# Side-chain replacements in a minibinder against an Apea-like HEPN domain

The starting design is a helical minibinder of 69 residues that rests its second and third helices, and the loop between them, against an Apea-like HEPN domain-containing protein from Pseudomonadota. None of these binders has been made or assayed, and all structures and effects on binding are predictions.

Target sequence: MIDNLCYEFFREFARYEYCLKVTGLRYDTKEAKANWDSYAAEVAHVFESLKSPEFLAAIDYFLKSPPKKQIVKDGILTWDTTPLEEKNIPLKIFILIRRVRNSLFHGGKFNGNWFDPERSEELMRHALTILKACGQGHPEVNKAYTDNQF

Starting design: SAEDERKREALRELLEARMAEVGADNPDLQFLEMVLDSDFDVAFIIAGFYLYAKKTGNPADVEFVRRLA

A model of the two together, with the target as the first chain:
């Protein structure tokens, strides 16, 4: 069911973001924001070497059917259809996953109503595949993840 | 912002009530505590509590959290 999948995606995304912060993949600021760009660089080897069909399909889905960026234009919430021009695939993928997270949960928009539930399920399932594979391929992040059983 | 902090406080009161009710060692409640204690955006935190309330079948909590959004 999509609500259970949404909770799983929310939980796994938040767990990995926490792991980035506590392993030093963060900006040295008061807010200590997770540095997903540095993380993408540190897990680039996963994108190069992992040949599982599920991982390859997830990457392909994001590259061929990328989530659009949600923007505010003239006070109205809308979509930027401009293609993402990033050539670095790991960096691009984590930008796209953060778009999924933002479109679902950021800015107070989440109310449990699904505009396109099949599309949302595809995005969340593929994002989970990528988050888990990359996390497992990063020794320090994986240790933080397994040490925190919440 | 002050509004965000009031929302965080309301969610912490809800969390503490559910910890008292079902046990503070519940993994989902400890997860939500981590989210509250970390520097996550309040809209993200609200989404987490909403999804948990739906997962546990608590309609009063679903409505309470919905009103915070």
């Amino acid at each position: 069911m999509i609500d259970n999948l949404c909770y799983e995606f929310f939980r796994e995304f938040a767990r990995y973001e926490y792991c980035l912060k506590v392993t030093g993949l963060r900006y040295d600021t008061k807010e200590a924001k997770a540095n997903w760009d540095s993380y993408a660089a540190e897990v680039a080897h996963v994108f190069e070497s992992l040949k599982s069909p599920e991982f390859l399909a997830a990457i392909d889905y994001f590259l061929k059917s990328p989530p659009k960026k949600q923007i505010v234009k003239d006070g109205i919430l809308t979509w930027d259809t401009t293609p993402l021009e990033e050539k670095n695939i790991p960096l691009k993928i984590f930008i796209l996953i953060r778009r999924v997270r933002n479109s679902l949960f950021h800015g107070g928009k989440f109310n449990g109503n699904w505009f396109d539930p099949e599309r949302s399920e595809e995005l969340m399932r593929h994002a989970l595949t990528i988050l888990k594979a990359c996390g497992q391929g990063h020794p320090e992040v994986n240790k933080a993840y397994t040490d925190n059983q919440f | 912002s002050a509004e965000d902090e009031r929302k965080r406080e309301a969610l912490r009161e809800l969390l503490e009530a559910r910890m008292a009710e079902v046990g503070a060692d519940n993994p989902d409640l400890q997860f939500l505590e981590m989210v509250l204690d970390s520097d996550f955006d309040v809209a993200f935190i609200i989404a987490g509590f909403y999804l948990y309330a739906k997962k546990t079948g608590n309609p009063a909590d679903v409505e309470f959290v919905r009103r915070l959004a």

Binder F31, F44 and L51 gather around target F10, while binder A47 and Y50 lie against target F110. At the margins, binder D28, D39 and K54 form salt bridges with target R11, K33 and D3, respectively. Every replacement is made in the binder and judged against the working design, the best obtained up to that point.

## 1. D28->L and L51->A

Binder D28, in helix 2, hydrogen-bonds to target Y7 and pairs with R11. Binder L51, in helix 3, nestles among target C6, Y7, F10 and F110. Predicted engagement of the target wanes sharply when they become leucine and alanine.

No reliable bound arrangement emerges. Leucine cannot make the polar bonds of aspartate, and alanine fills little of a leucine's space, so either change could be responsible.

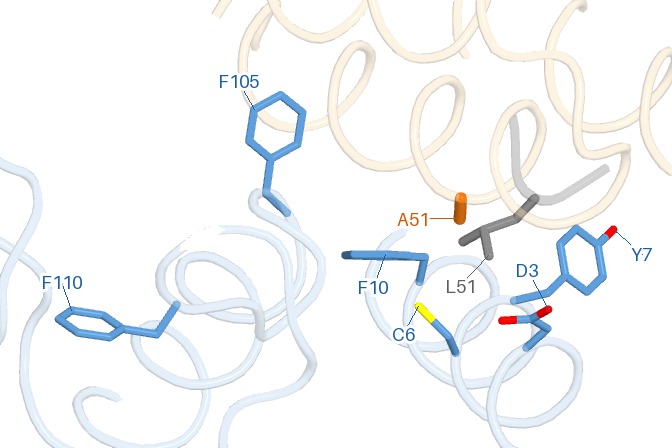
L51->A beside target C6, Y7, F10 and F110, with the old side chain gray, the new one orange and target residues blue. Each close-up shows one of several predicted models, with close polar atoms joined by dashes; the text counts only contacts that most of the models share.

## 2. F31->L, D41->T, F44->L and A47->E

Binder F31 spans target F10, R11, A14, R15 and F150, and loop residue D41 touches target H106. Binder F44 meets target F10, A14, R101 and F105, while A47 adjoins F105 and F110. Together, the replacements are predicted to weaken binding.

Both leucines lose target F10 and A14, T41 makes no lasting contact, and E47 lies against target L104 and F105. Thinner cover over F10 and a charge on a nonpolar surface are plausible costs, though they cannot be separated.

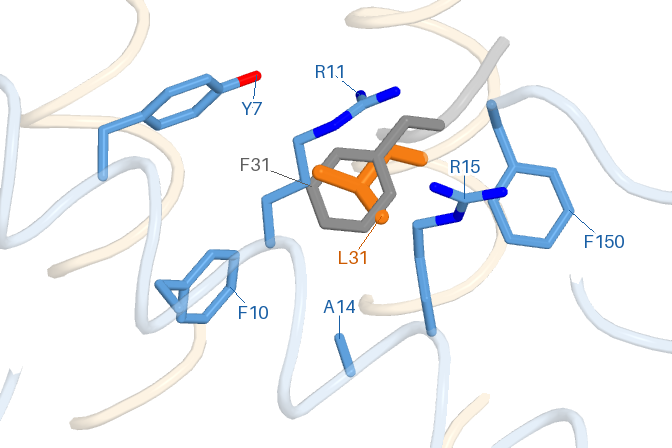
F31->L among target F10, R11, A14, R15 and F150.

## 3. D28->N, Q30->M, M34->V and L51->M

Binder D28 and L51, both partners of target Y7, change along with Q30, which grazes target F150, and M34, which rests on Y18 and F150. The variant's affinity is estimated to be far lower than that of the working design.

The binder cannot be placed with confidence. Although several replacements look conservative, asparagine lacks the charge of aspartate and valine lacks the reach of methionine, and such losses may accumulate.

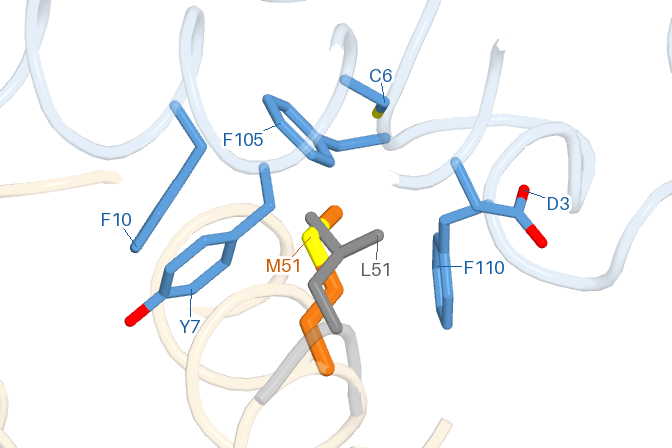
L51->M near target C6, Y7, F10 and F110.

## 4. A43->S and T56->V

In helix 3, binder A43 only brushes target F105 and H106, and T56 has no stable target contact. Modelled engagement intensifies, and the variant becomes the working design.

S43 hydrogen-bonds to the backbone of target G107, while V56 stays clear of the target. A small hydroxyl group seems well suited to exposed loop backbone, although a contribution from valine cannot be excluded.

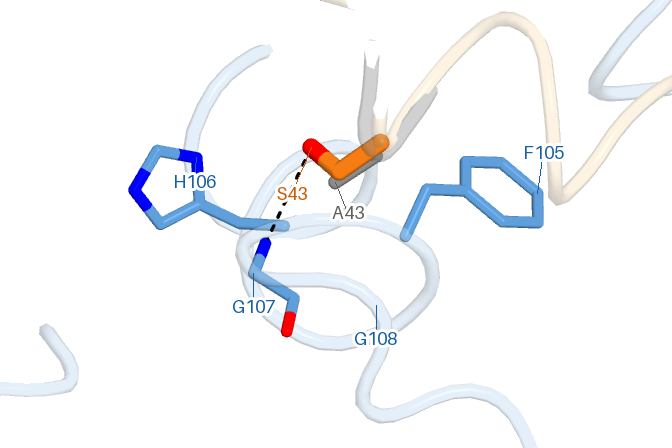
A43->S beside target F105, H106, G107 and G108.

## 5. V62->A

Binder V62 lies in helix 4 and has no regular partner on the target. Shortening it to alanine weakens predicted binding.

A62 is equally uninvolved, so the contacts offer no explanation. The valine may help support the binder's own fold.

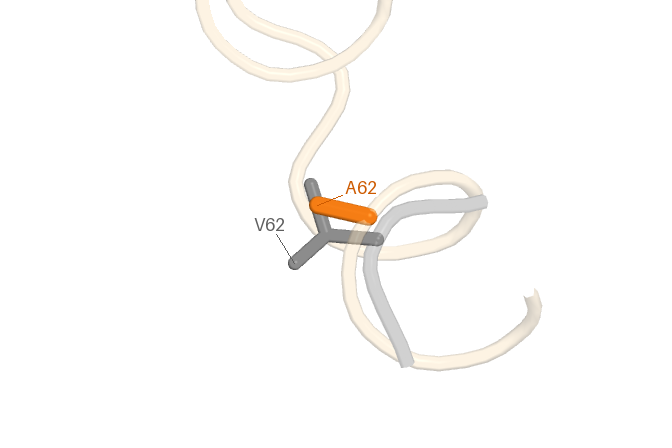
V62->A, with no target residue near enough to be drawn.

## 6. D39->H, A47->Y, L51->P and K54->T

Binder D39 now only skims target K21, E31 and K33. Along helix 3, A47 touches target F105, L51 occupies the patch around target F10, and K54 pairs with target D3. The estimated affinity falls far below that of the working design.

No dependable complex is obtained. Proline probably disrupts the helix, and tyrosine may not fit where alanine sat, but neither is tested alone.

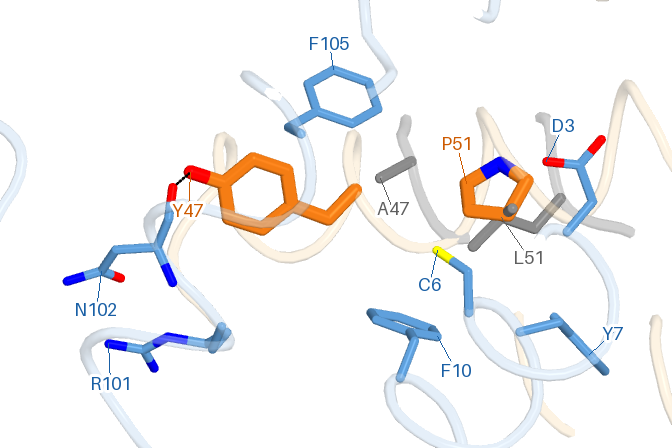
A47->Y and L51->P facing target Y7, F10, R101 and F105.

## 7. Y50->L and A69->G

Binder Y50 leans on target F110, and the terminal A69 lightly touches target G108. Computed engagement drops steeply with this pair.

L50 still reaches F110, G69 makes no persistent contact, and binder K54 loses its salt bridge to target D3. These modest shifts hardly account for so large a decline. The broad tyrosine ring may fit this loop in a way that leucine cannot.

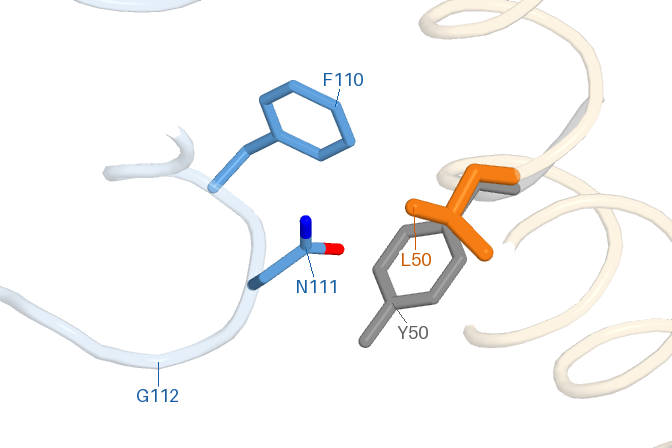
Y50->L next to target F110, N111 and G112.

## 8. Q30->A, S43->D, G48->A and E63->A

Binder S43 bonds to the backbone of target G107. Binder Q30 grazes target F150, G48 grazes Y7 and F10, and E63 has no steady partner. The combination is expected to weaken binding.

D43 touches target F105 and loses the backbone bond, while A30 and A48 remain marginal and A63 stays out of contact. Binder F31 also slips off target F10 and R15, and L51 off F105. A carboxylate may suit this spot poorly, or the added methyl at position 48 may displace its neighbours.

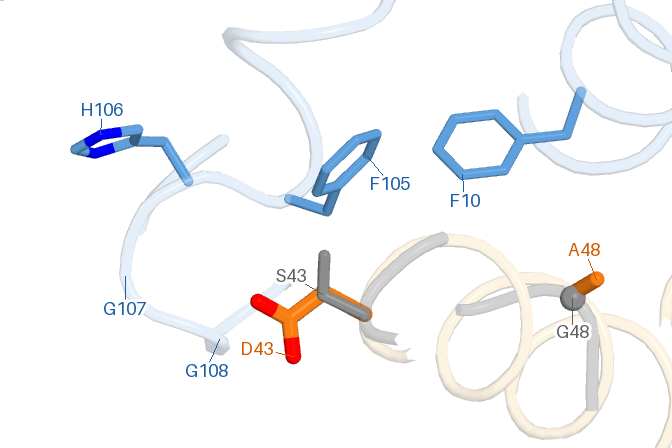
S43->D and G48->A with target F10, F105, H106 and G107.

## 9. D39->N

Binder D39, in the loop between helices 2 and 3, makes glancing contact with target K21, E31 and K33. The asparagine variant's affinity is estimated to exceed that of the working design, which it now succeeds.

N39 hydrogen-bonds to the backbone of target E31. As the only replacement, it takes the credit. The amide probably helps by offering a hydrogen-bond donor and removing a negative charge beside a glutamate.

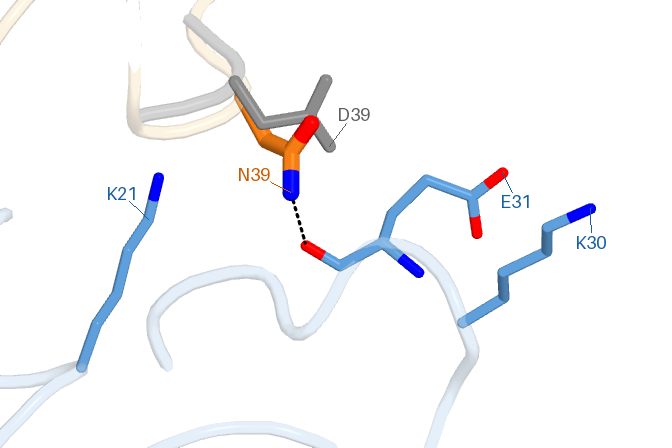
D39->N near target K21, K30 and E31.

## 10. D28->M, F40->I, Y50->D and L51->V

Binder D28 engages target Y7 and R11, and F40 covers target A14 and E17. Binder Y50 meets target F110 and N111, while L51 touches C6, Y7, F10 and F105. Predicted engagement wanes severely.

The variant finds no convincing position on the target. Losing two aromatic rings and the polar bonds of D28, while placing a charge by target F110, may be more than the interface can absorb.

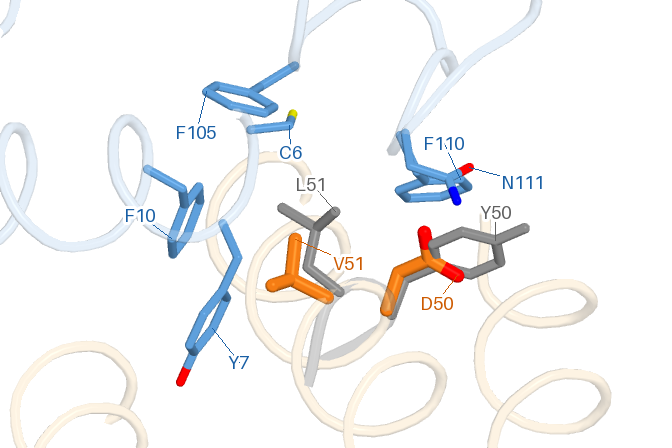
L51->V and Y50->D, laid onto the earlier design's pose, near target Y7, F10, F110 and N111.

## 11. F40->M, F44->W, Y50->F and Y52->R

Binder F40 rests on target A14 and E17, and F44 on F10, A14, R101 and F105. Binder Y50 adjoins target F110 and N111, and Y52 just reaches Y7. These replacements greatly weaken modelled binding.

M40 retains only light contact, and W44 leaves target A14 while gaining N102 and H106. F50 keeps its neighbours, R52 settles against target Y7, and the backbone of binder S38 loses a hydrogen bond to target K21. Tryptophan's bulk may unseat the adjoining loop, so its wider reach need not mean a better fit.

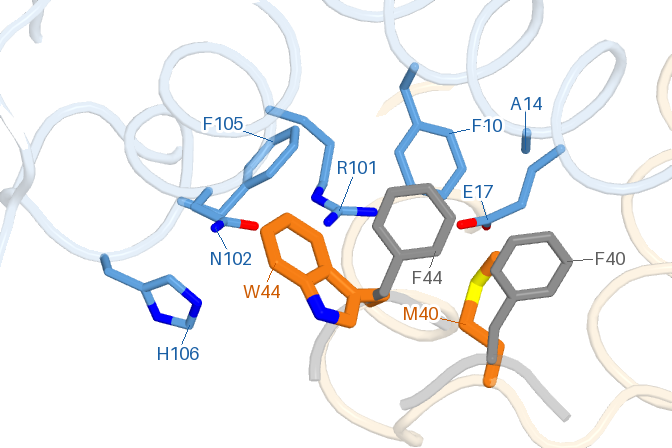
F44->W and F40->M among target F10, A14, E17, R101 and F105.

## 12. F31->L, V35->T, P59->E and F64->Y

Binder F31 spans target F10, R11, A14, R15 and F150, and V35 skims A14. Binder P59 and F64, in helix 4, have no lasting target contacts. The variant's affinity is estimated to be higher than that of the working design, and all four replacements are carried forward.

L31 holds target F10, R11 and F150, T35 touches lightly, and E59 and Y64 remain uninvolved. Binder M34 gains target A14 and F44 gains F13, although D28 loses its salt bridge to R11. The smaller leucine may let its neighbours settle closer, or the helix 4 changes may aid the fold. Since F31->L also appears in design 2, its value may depend on what accompanies it, such as an intact F44.

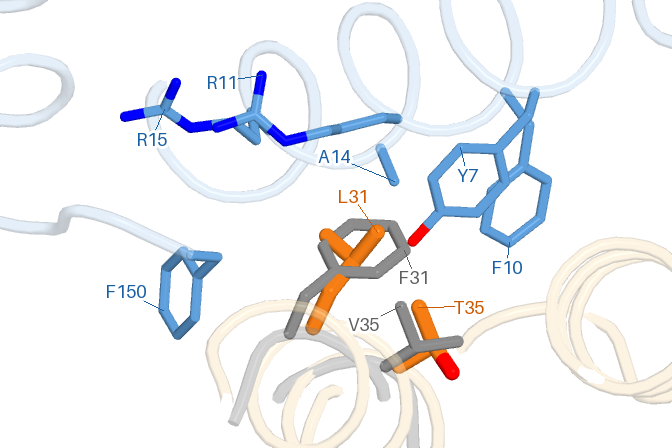
F31->L and V35->T facing target F10, R11, A14 and F150.

## 13. I46->V

Binder I46, in helix 3, lies against target F110. With valine there, predicted engagement persists essentially unchanged, and the working design keeps isoleucine.

V46 no longer holds F110, while binder D28 regains its salt bridge to target R11. The isoleucine contact appears dispensable, unless the two changes offset each other.

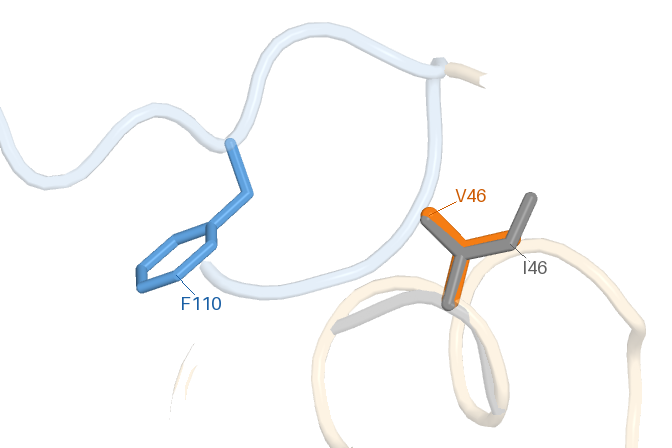
I46->V beside target F110.

## 14. M34->W, F44->L, L51->V and V65->H

Binder M34 touches target A14, Y18 and F150, and F44 touches F10, F13, A14, R101 and F105. Binder L51 meets target C6, Y7 and F10, while V65 brushes F110. The set is predicted to weaken binding.

W34 and V51 keep the same partners, but L44 retains only target F10 and R101, and H65 loses contact. Binder S38 and A47 also release target K21 and F110, respectively. As in design 2, leucine covers less at position 44, which suggests that the ring matters without proving it.

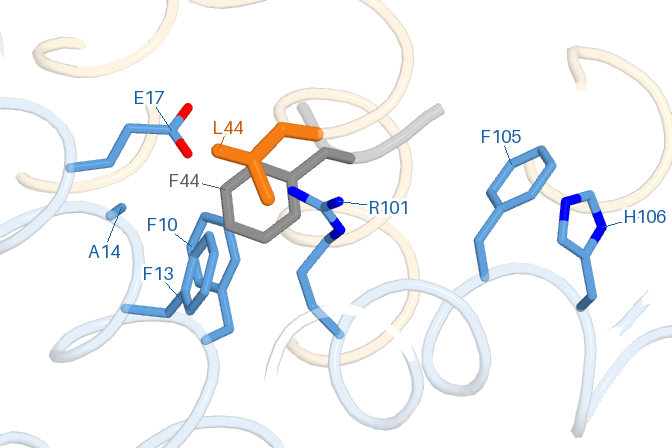
F44->L among target F10, F13, A14, R101 and F105.

## 15. K54->T

Binder K54, near the end of helix 3, forms a salt bridge with target D3. The threonine variant's affinity is estimated to be close to that of the working design, which retains lysine.

T54 makes no sustained contact. The bridge probably adds little, as is common for charge pairs exposed to water, and its loss is thus an unlikely cause of the declines in designs 6 and 7.

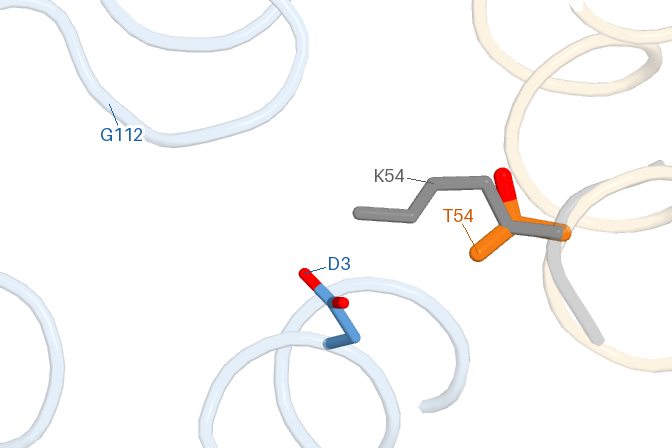
K54->T near target D3 and G112.

## 16. S43->L, I46->V, G48->P and R66->Q

Binder S43 now rests against target H106, I46 touches F110, and G48 grazes F10. Binder R66 has no stable target contact. Computed engagement wanes drastically.

No trustworthy binding arrangement is found. I46->V alone is about neutral, so suspicion falls mainly on the proline within helix 3 and the bulky leucine facing the target's loop.

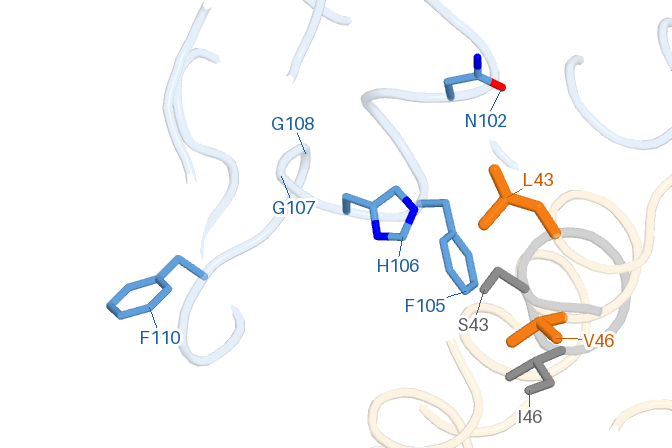
S43->L and I46->V near target F105, H106, G107 and F110.

## The final design and the preferences of the target

Design 12 is the best overall, with a confidently modelled interface and predicted binding far better than at the start. It carries F31->L, V35->T, D39->N, A43->S, T56->V, P59->E and F64->Y.

Final design: SAEDERKREALRELLEARMAEVGADNPDLQLLEMTLDSNFDVSFIIAGFYLYAKKVGNEADVEYVRRLA

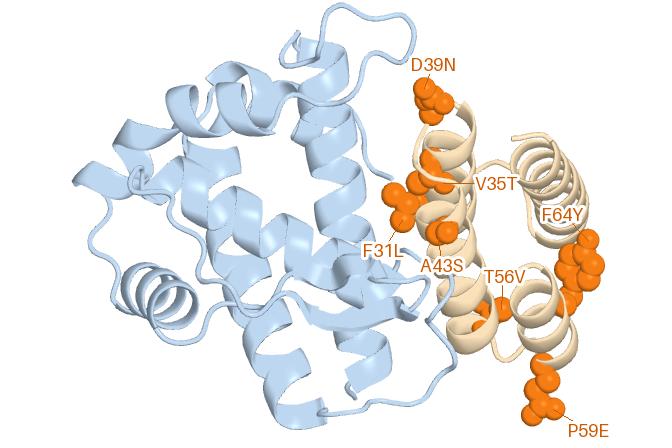
The final complex, with the target pale blue, the binder pale orange and side chains that differ from the start as orange spheres.

The predictions favor a nonpolar centre over target F10 and A14, formed by binder L31, M34, F40, F44 and L51. Phenylalanine appears to suit position 44 better than leucine or tryptophan. Against target F105 and F110, they favor a small residue at binder position 47 and tyrosine at 50, and by target Y7, a hydrogen-bonding aspartate at 28. These preferences rest on combined replacements, and D28 in particular is never changed without L51.

At the rim, the predictions favor small, neutral polar side chains: asparagine at binder position 39, facing the backbone of target E31, and probably serine at 43, beside target H106 and G107. The contacts of binder I46 and K54 each seem expendable. They disfavor trimming binder V62, even though it lies off the interface, and they argue against proline within helix 3 and against bulk or negative charge at binder positions 43 and 47.